# Editing a minibinder against a Chloroflexota SIS domain protein

The target is an SIS domain-containing protein from Chloroflexota: MCPSALADSDAMRKDQSALPRLSAQALRLGEGIAAWAQRYRYIDRLVTLGRGFNYATACEISLKVKELAYIASEGYSEANFRHGPIAAIDRGHPVILVSPHGKNLAGMVDMCQRLNELGAETLVISNNSDLLGQGRQAMTIPSTPEWLSPILAVMPGQIFAMQQALVRGYEVDKPRGLSKVTITE

The starting design is a helical minibinder of 65 residues: MSMEEVAKEILEKYMKKMKEKAEDEEEFAKALREFHKETDEYIYKNGLSLDEVIVFYNIMYEVAV

Predicted structure:
């Protein structure tokens, strides 16, 4: 829709200056996460939060962290989290927040502020500079229509989960929880 | 199929499904879970390193953006 609706004269697809450099943007994200990954090598619990299109993203990131790094992790909608589970958050508790621009951003900004007041370790996946600036760690994704953002938002979560496995000495290419089909070619 | 071809094929399939289901929360979540399952299966089956996973998803970024 967006590219084809704009295709007759859409600079988004054809303008070299508008497209991010493939390796530069991805390298910065990967290098950024790698630089602070060791800070979390001893965590034994994690919360992930999202709403709307990115509730499932938060749950998926939680699952990746469990599968790759064997950390007890739970995903919540931000709304449900406010009404009980937030009581378990203490100083240093890691919380990943997934909230690009969109319908639920204001609530997620408020949640991040509350978590910071509790001393949580907030790890933000977003394309909004205000929310990114509030997190203890920032994982920037590009801007897209909101319904497409989950595909973009899962990448920092995948990198984080793999980094946690690596800093703990686990194999990222043979996670315990997946079927072991040996293919030697 | 090359990594580039696989990434583009998976992304195009699921962008279409997700866009079609954007107003149906359960069907959207289902399509998104299928996307994650398919990408995870590729990553695991081919034993991608962290650097290769970054490249794989970045190909999707280029198509999506």
């Amino acid at each position: 829709m967006c590219p084809s609706a704009l295709a007759d004269s859409d600079a988004m697809r054809k303008d070299q200056s508008a497209l991010p450099r493939l390796s530069a943007q991805a390298l910065r994200l990967g290098e950024g996460i790698a630089a602070w990954a060791q800070r979390y090598r001893y965590i034994d619990r994690l919360v992930t939060l999202g709403r709307g299109f990115n509730y499932a993203t938060a749950c998926e990131i939680s699952l990746k962290v469990k599968e790759l790094a064997y950390i007890a992790s739970e995903g919540y909608s931000e709304a449900n989290f406010r009404h009980g589970p937030i009581a378990a958050i203490d100083r240093g508790h890691p919380v990943i927040l997934v909230s690009p621009h969109g319908k639920n951003l204001a609530g997620m900004v408020d949640m991040c502020q509350r978590l910071n007041e509790l001393g949580a370790e907030t790890l933000v996946i977003s394309n909004n500079s205000d929310l990114l600036g509030q997190g203890r760690q920032a994982m920037t994704i590009p801007s897209t229509p909101e319904w497409l953002s989950p595909i973009l938002a899962v990448m920092p979560g995948q990198i984080f989960a793999m980094q946690q496995a690596l800093v703990r000495g686990y194999e990222v290419d043979k996670p315990r929880g997946l079927s072991k089909v040996t293919i030697t070619e | 199929m090359s990594m580039e071809e696989v990434a583009k094929e998976i992304l195009e399939k699921y962008m279409k499904k997700m866009k079609e289901k954007a107003e149906d929360e359960e069907e959207f979540a289902k399509a998104l879970r299928e996307f994650h399952k398919e990408t995870d299966e590729y990553i695991y089956k081919n034993g991608l390193s962290l650097d290769e996973v970054i490249v794989f998803y970045n190909i999707m970024y280029e198509v999506a953006v």

The site on the target is mostly helical. A nonpolar stretch runs from Phe53, Trp147 and Leu148 through Ile151 and Met155 to Ile159, Met162 and Leu166, with polar Glu60, Lys64 and Gln158 alongside.

All structures and binding changes here are computed predictions, not measurements. Each design edits the best binder so far, called the parent, and is compared with it.

## Design 1: K45E

Problem: Binder Lys45, in helix 2, has no stable contact with the target. Can the K45E variant out-bind the parent?

Solution: No, it is predicted to tie. Glu45 finds no steady partner either, which probably explains why reversing the charge matters so little. The starting design remains the parent.

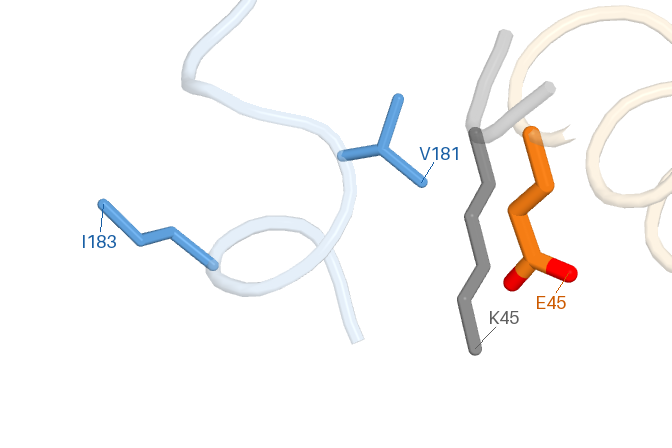
K45E near target Val181 and Ile183, with the old side chain in gray, the new one in orange and target residues in blue. These views use one predicted model apiece and draw its polar contacts as dashes; the discussion ignores those that don't recur across predictions.

## Design 2: K45A and Y57H

Problem: Binder Tyr57, in helix 3, lies against target Val154, Met155 and Gln158, while Lys45 has no lasting contact. Do K45A and Y57H together weaken binding?

Solution: Yes, predicted binding is weaker. His57 keeps Met155 and hydrogen-bonds to Gln158, but loses Val154, and the binder shifts. Ala45 still has no partner, so the smaller ring at 57 is the likelier cause, though the pair cannot prove it.

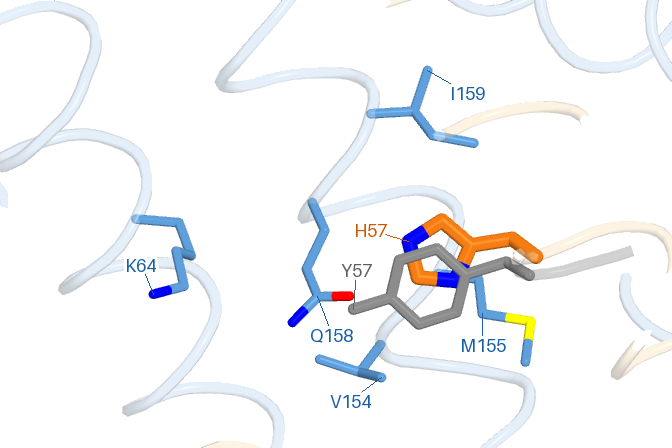
Y57H with target Val154, Met155 and Gln158.

## Design 3: M15L

Problem: Binder Met15, in helix 1, rests on target Leu148. Is the M15L variant predicted to bind more strongly?

Solution: No, it appears to bind far more weakly. Leu15 touches both Leu148 and Trp147, but the binder moves, and its Val55 replaces its Glu62 against target Leu22. Branched leucine may fit less easily than flexible methionine, though the contacts do not explain so large a drop.

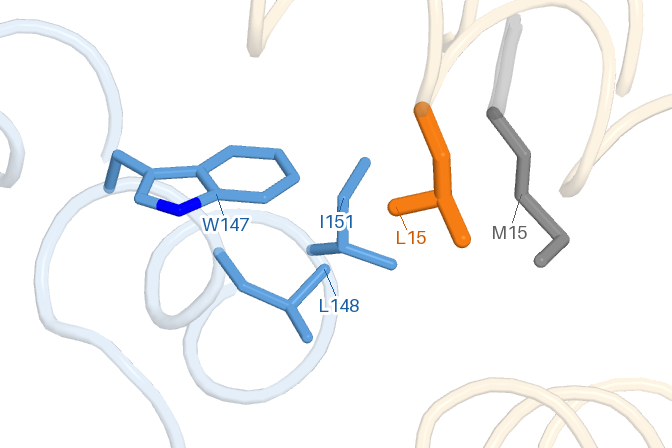
M15L with target Trp147, Leu148 and Ile151.

## Design 4: N58D

Problem: Binder Asn58, in helix 3, touches target Leu22 and Ala26. Is N58D expected to enhance or reduce affinity?

Solution: It is expected to do neither. Asp58 keeps Ala26 and hydrogen-bonds to target Ser23, while both it and binder Glu62 lose Leu22. The new bond may offset the lost packing. The edit is not kept.

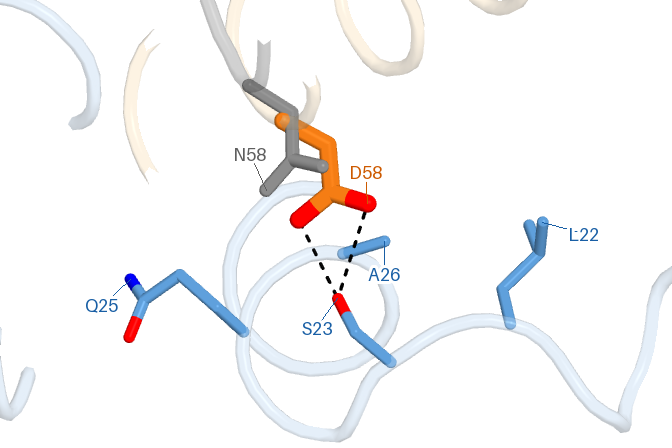
N58D with target Leu22, Ser23 and Ala26.

## Design 5: A64G

Problem: Binder Ala64, at the end of helix 3, sits against target Leu148. Can the A64G variant out-bind the parent?

Solution: No, it is predicted to fall short. Gly64 only grazes Leu148, and the binder repositions. Alanine's methyl group probably supplies useful packing, and glycine may also loosen the helix.

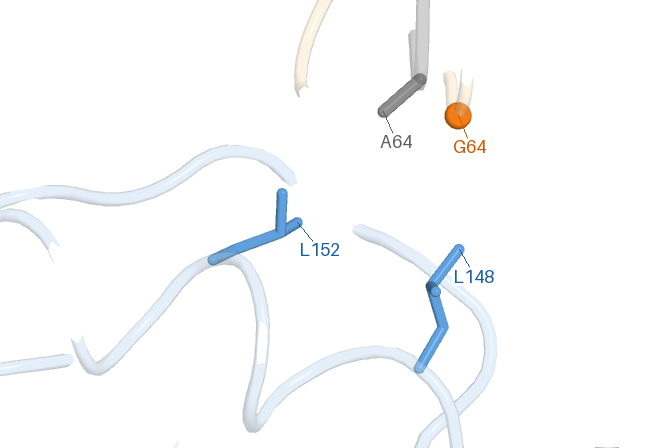
A64G with target Leu148 and Leu152.

## Design 6: F28Y

Problem: Binder Phe28, in helix 2, nestles against target Phe53, Trp147 and Pro150. Does F28Y weaken binding?

Solution: No, predicted binding is about the same. Tyr28 retains both aromatic neighbors and hydrogen-bonds to the Trp147 backbone, but loses Pro150. The binder shifts, also giving up contacts with target Leu22 and Ala26. Gains and losses seem to cancel, and the parent stays.

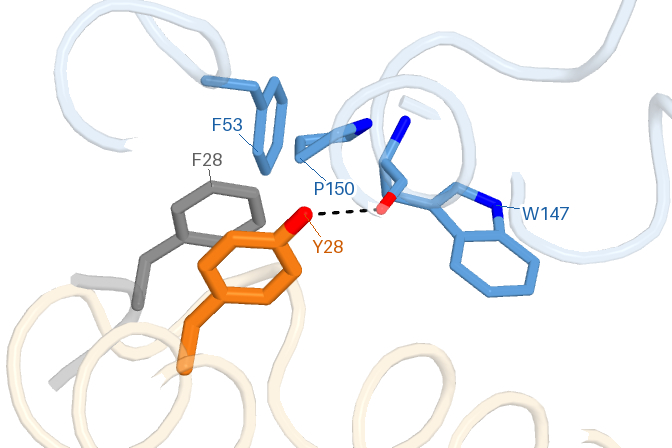
F28Y with target Phe53, Trp147 and Pro150.

## Design 7: D40H and L50F

Problem: Binder Asp40, in helix 2, forms a salt bridge with target Lys64, close to the like-charged Glu60. Binder Leu50, in helix 3, fits against target Ile159, Met162, Gln163 and Leu166. Is the variant with D40H and L50F predicted to bind more strongly?

Solution: No, it appears to bind much more weakly. His40 replaces the salt bridge with a hydrogen bond and packing against Lys64, Phe50 loses Met162, and the binder moves. The missing charge pair, the rigid ring or both could be responsible.

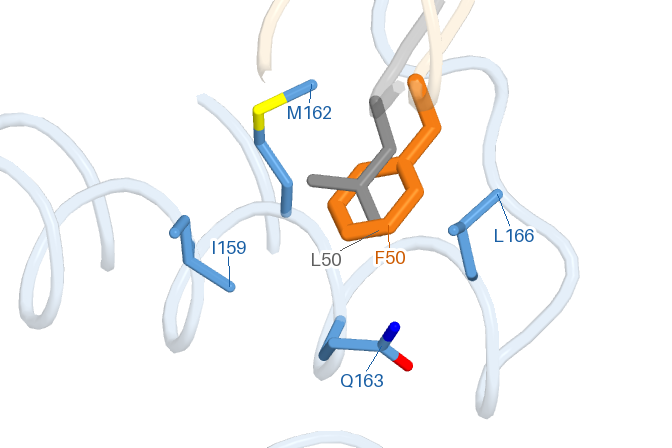
L50F with target Ile159, Met162, Gln163 and Leu166.

## Design 8: L50F and Y57K

Problem: Binder Leu50 occupies the target's patch from Ile159 to Leu166, and Tyr57 covers target Val154, Met155 and Gln158. Are L50F and Y57K together expected to enhance or reduce affinity?

Solution: They are expected to reduce it. The binder shifts, and this time Phe50 loses Ile159. Lys57 touches Met155 and hydrogen-bonds to Gln158 but leaves Val154. Both edits give up nonpolar packing, so either may contribute.

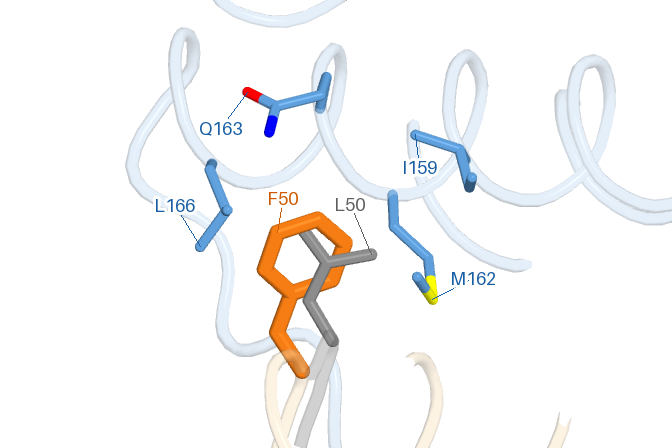
L50F, in the design with Y57K, beside target Ile159, Met162, Gln163 and Leu166.

## Design 9: L50K

Problem: Binder Leu50 meets target Ile159, Met162, Gln163 and Leu166. Can a variant with L50K alone out-bind the parent?

Solution: No, it is predicted to fall far short. Lys50 holds only Leu166, and the binder is displaced. Burying a charge without a partner is costly, which likely makes lysine a poor match for this largely nonpolar patch.

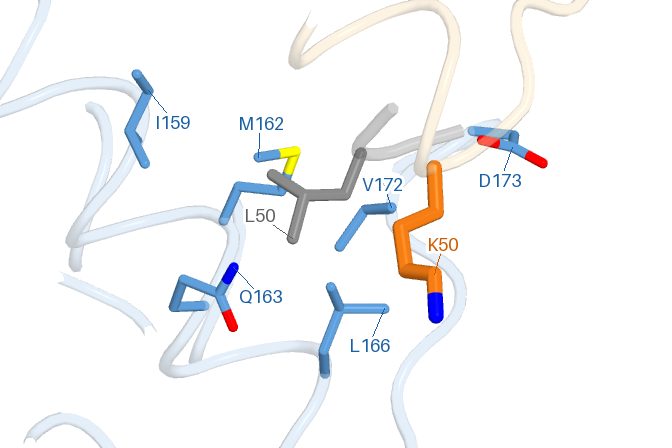
L50K with target Ile159, Met162, Gln163 and Leu166.

## Design 10: F28L and E62A

Problem: Binder Phe28 contacts target Phe53, Trp147 and Pro150, and binder Glu62, in helix 3, leans on target Leu22. Do F28L and E62A together weaken binding?

Solution: Yes, modelled binding is weaker. Leu28 keeps Phe53 and Trp147 but not Pro150, Ala62 merely brushes target Leu19 and Leu22, and the binder shifts. Both side chains shrink, so thinner packing at either position is a plausible cause.

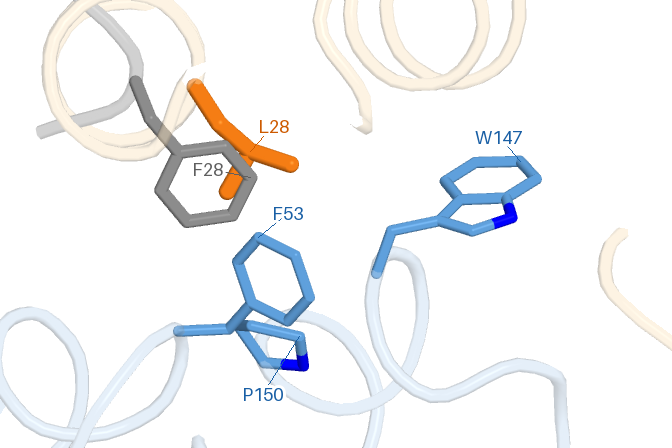
F28L with target Phe53, Trp147 and Pro150.

## Design 11: Y57N

Problem: Binder Tyr57 spans target Val154, Met155 and Gln158. Is the Y57N variant predicted to bind more strongly?

Solution: No, it appears to bind more weakly. Like histidine and lysine before it, Asn57 keeps Met155, hydrogen-bonds to Gln158 and loses Val154. This edit stands alone, so it is the clearest sign that a hydrogen bond does not make up for tyrosine's broad ring.

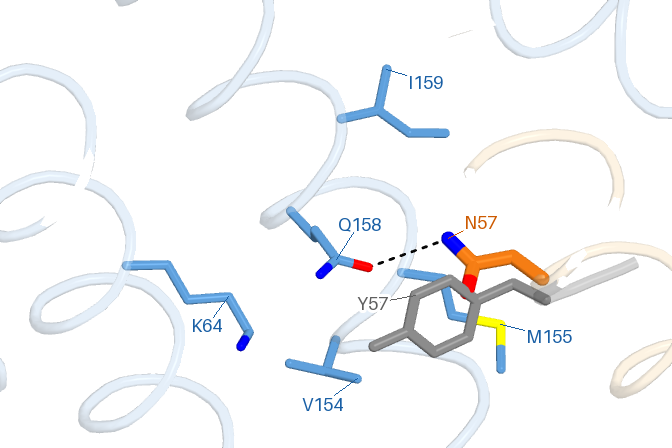
Y57N with target Val154, Met155 and Gln158.

## Design 12: L32Y and L50V

Problem: Binder Leu32, in helix 2, touches target Pro150, while Leu50 meets target Ile159, Met162, Gln163 and Leu166. Are L32Y and L50V together expected to enhance or reduce affinity?

Solution: They are expected to do neither. As the binder shifts, Tyr32 spreads over target Ala56, Thr57, Pro150 and Ile151 and hydrogen-bonds to the Pro150 backbone. Binder Tyr57 gains a hydrogen bond to target Gln158, but the shorter Val50 loses Ile159. The edits may offset each other, or each may matter little. Neither is kept.

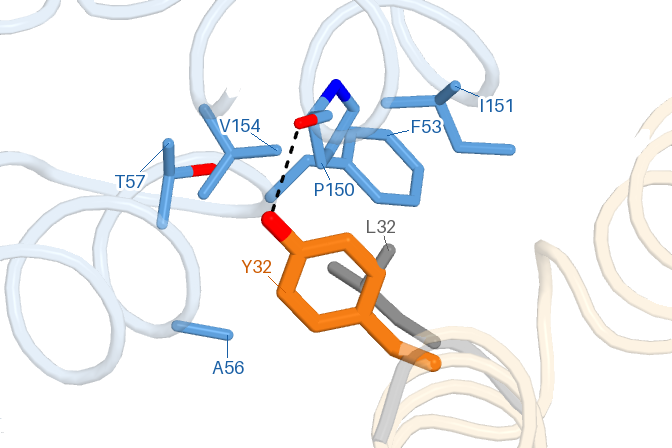
L32Y with target Ala56, Thr57, Pro150 and Ile151.

## Design 13: F28Y and V53I

Problem: Binder Phe28 sits by target Phe53, Trp147 and Pro150, and binder Val53, in helix 3, touches target Met162. Can the variant with F28Y and V53I out-bind the parent?

Solution: No, the prediction is a tie. The binder shifts, Tyr28 again trades Pro150 for a hydrogen bond to the Trp147 backbone, and Ile53 stays on Met162. Since F28Y alone also ties, isoleucine's extra carbon seems to add little. The parent stays.

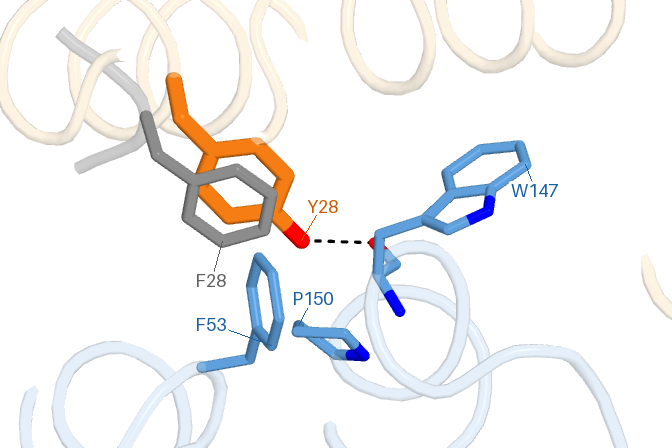
F28Y, in the design with V53I, beside target Phe53, Trp147 and Pro150.

## Design 14: M18R and V65P

Problem: Binder Met18, in helix 1, lies on target Trp147 and Ile151, and the binder's last residue, Val65, touches target Pro142. Do M18R and V65P together weaken binding?

Solution: Yes, predicted binding is far weaker. The binder shifts, with Arg18 meeting Trp147 and Phe53 but leaving Ile151, and Pro65 swapping Pro142 for Leu148. A charge on this nonpolar surface may be costly, and proline may distort the helix end, but their effects cannot be separated.

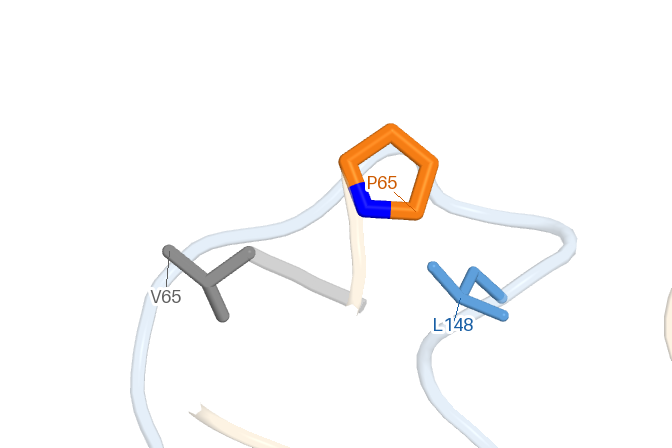
V65P near target Leu148, with the old binder laid onto the new pose.

## Design 15: H36S

Problem: Binder His36, in helix 2, presses on target Glu60 and Val154. Is the H36S variant predicted to bind more strongly?

Solution: Yes, it appears to bind more strongly. Ser36 hydrogen-bonds to target Glu60 and Gln158, and the binder settles differently. Its Leu32 gains target Ala56 and Ile151, its Arg33 reaches Glu60, and its Asp40 is no longer close to that like charge. Binder Leu11 loses Ile151, and Leu50 loses Ile159. A small hydroxyl side chain probably lets helix 2 seat better while satisfying polar neighbors. This design becomes the parent.

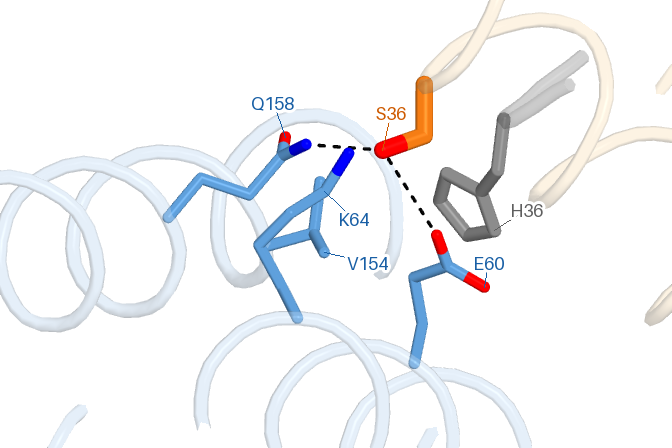
H36S with target Glu60, Val154 and Gln158.

## Design 16: S36Y and M60V

Problem: Binder Ser36 now hydrogen-bonds to target Glu60 and Gln158, and binder Met60, in helix 3, rests on target Met155. Are S36Y and M60V together expected to enhance or reduce affinity?

Solution: They are expected to reduce it. Tyr36 lies on Glu60 and Val154 without those hydrogen bonds, much as histidine did. The binder moves, its Leu32 and Arg33 lose their recent gains, and its Asp40 nears Glu60 again. Val60 still touches Met155, so bulk at 36 is the likelier cause, although M60V may contribute.

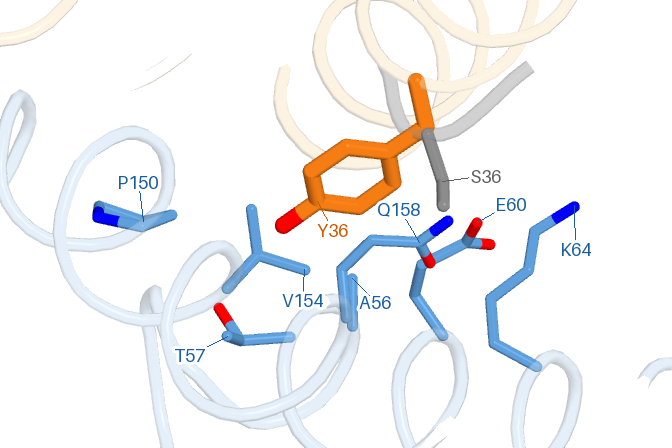
S36Y with target Glu60, Val154 and Gln158.

## Design 17: L50M and I54A

Problem: In the parent carrying H36S, binder Leu50 touches target Met162, Gln163 and Leu166, and Ile54, a helical turn away, touches target Gly30 and Ile159. Can the variant with L50M and I54A out-bind it?

Solution: Yes, it is predicted to. Met50 keeps leucine's partners and reaches Ile159, while Ala54 sits against target Leu29. Binder Ile43 and Tyr44 gain target Met162 as Val53 leaves it, and Tyr44 also meets target Val172. Alanine may make room that flexible methionine exploits, but neither edit can be credited alone. Both are kept.

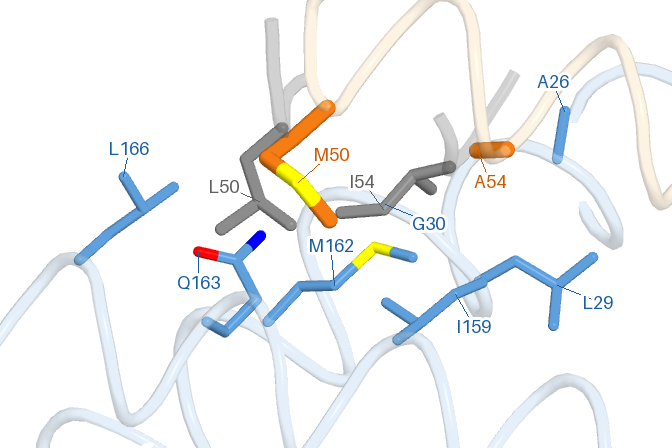
L50M and I54A with target Leu29, Gly30, Ile159, Met162, Gln163 and Leu166.

## What this target wants from a binder

The best design carries H36S, L50M and I54A, and is predicted to bind far more strongly than the start, with a confidently modelled interface: MSMEEVAKEILEKYMKKMKEKAEDEEEFAKALREFSKETDEYIYKNGLSMDEVAVFYNIMYEVAV

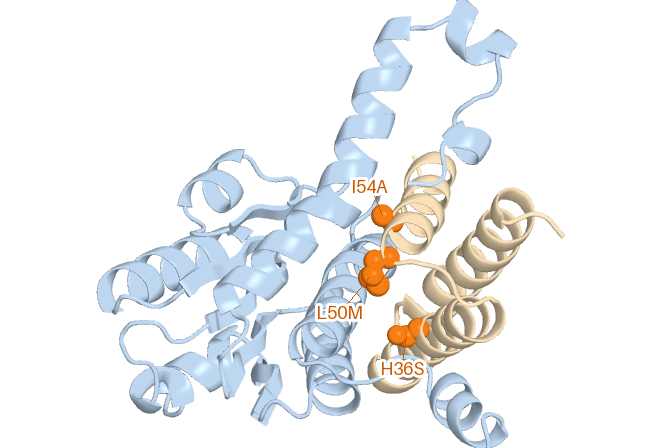
The final complex, with the target in pale blue, the binder in pale orange and the side chains changed from the start as orange spheres.

The predictions favor broad nonpolar coverage. Binder Met15, Met18 and Phe28 cover the target's surface around Phe53, Trp147 and Leu148, and tyrosine does about as well at 28. Binder Leu32 and Phe35 cover target Ile151 and Val154. Binder Tyr57 and Tyr61 lie on target Met155, and every replacement tried at 57 belongs to a design with weaker predicted binding. At 50, a nonpolar, nonaromatic side chain is favored, with methionine beside Ala54 the best combination tried.

At the polar edge, the predictions favor a small hydrogen-bonding residue at binder position 36, facing target Glu60 and Gln158. In the final model, salt bridges flank it, from binder Arg33 to target Glu60 and from binder Asp40 to target Lys64.

The single edits the predictions disfavor are lysine at 50, leucine at 15, asparagine at 57 and glycine at 64. Paired edits also caution, less firmly, against a ring at 36 or 50, leucine at 28, arginine at 18, proline at 65 and loss of the charge at 40.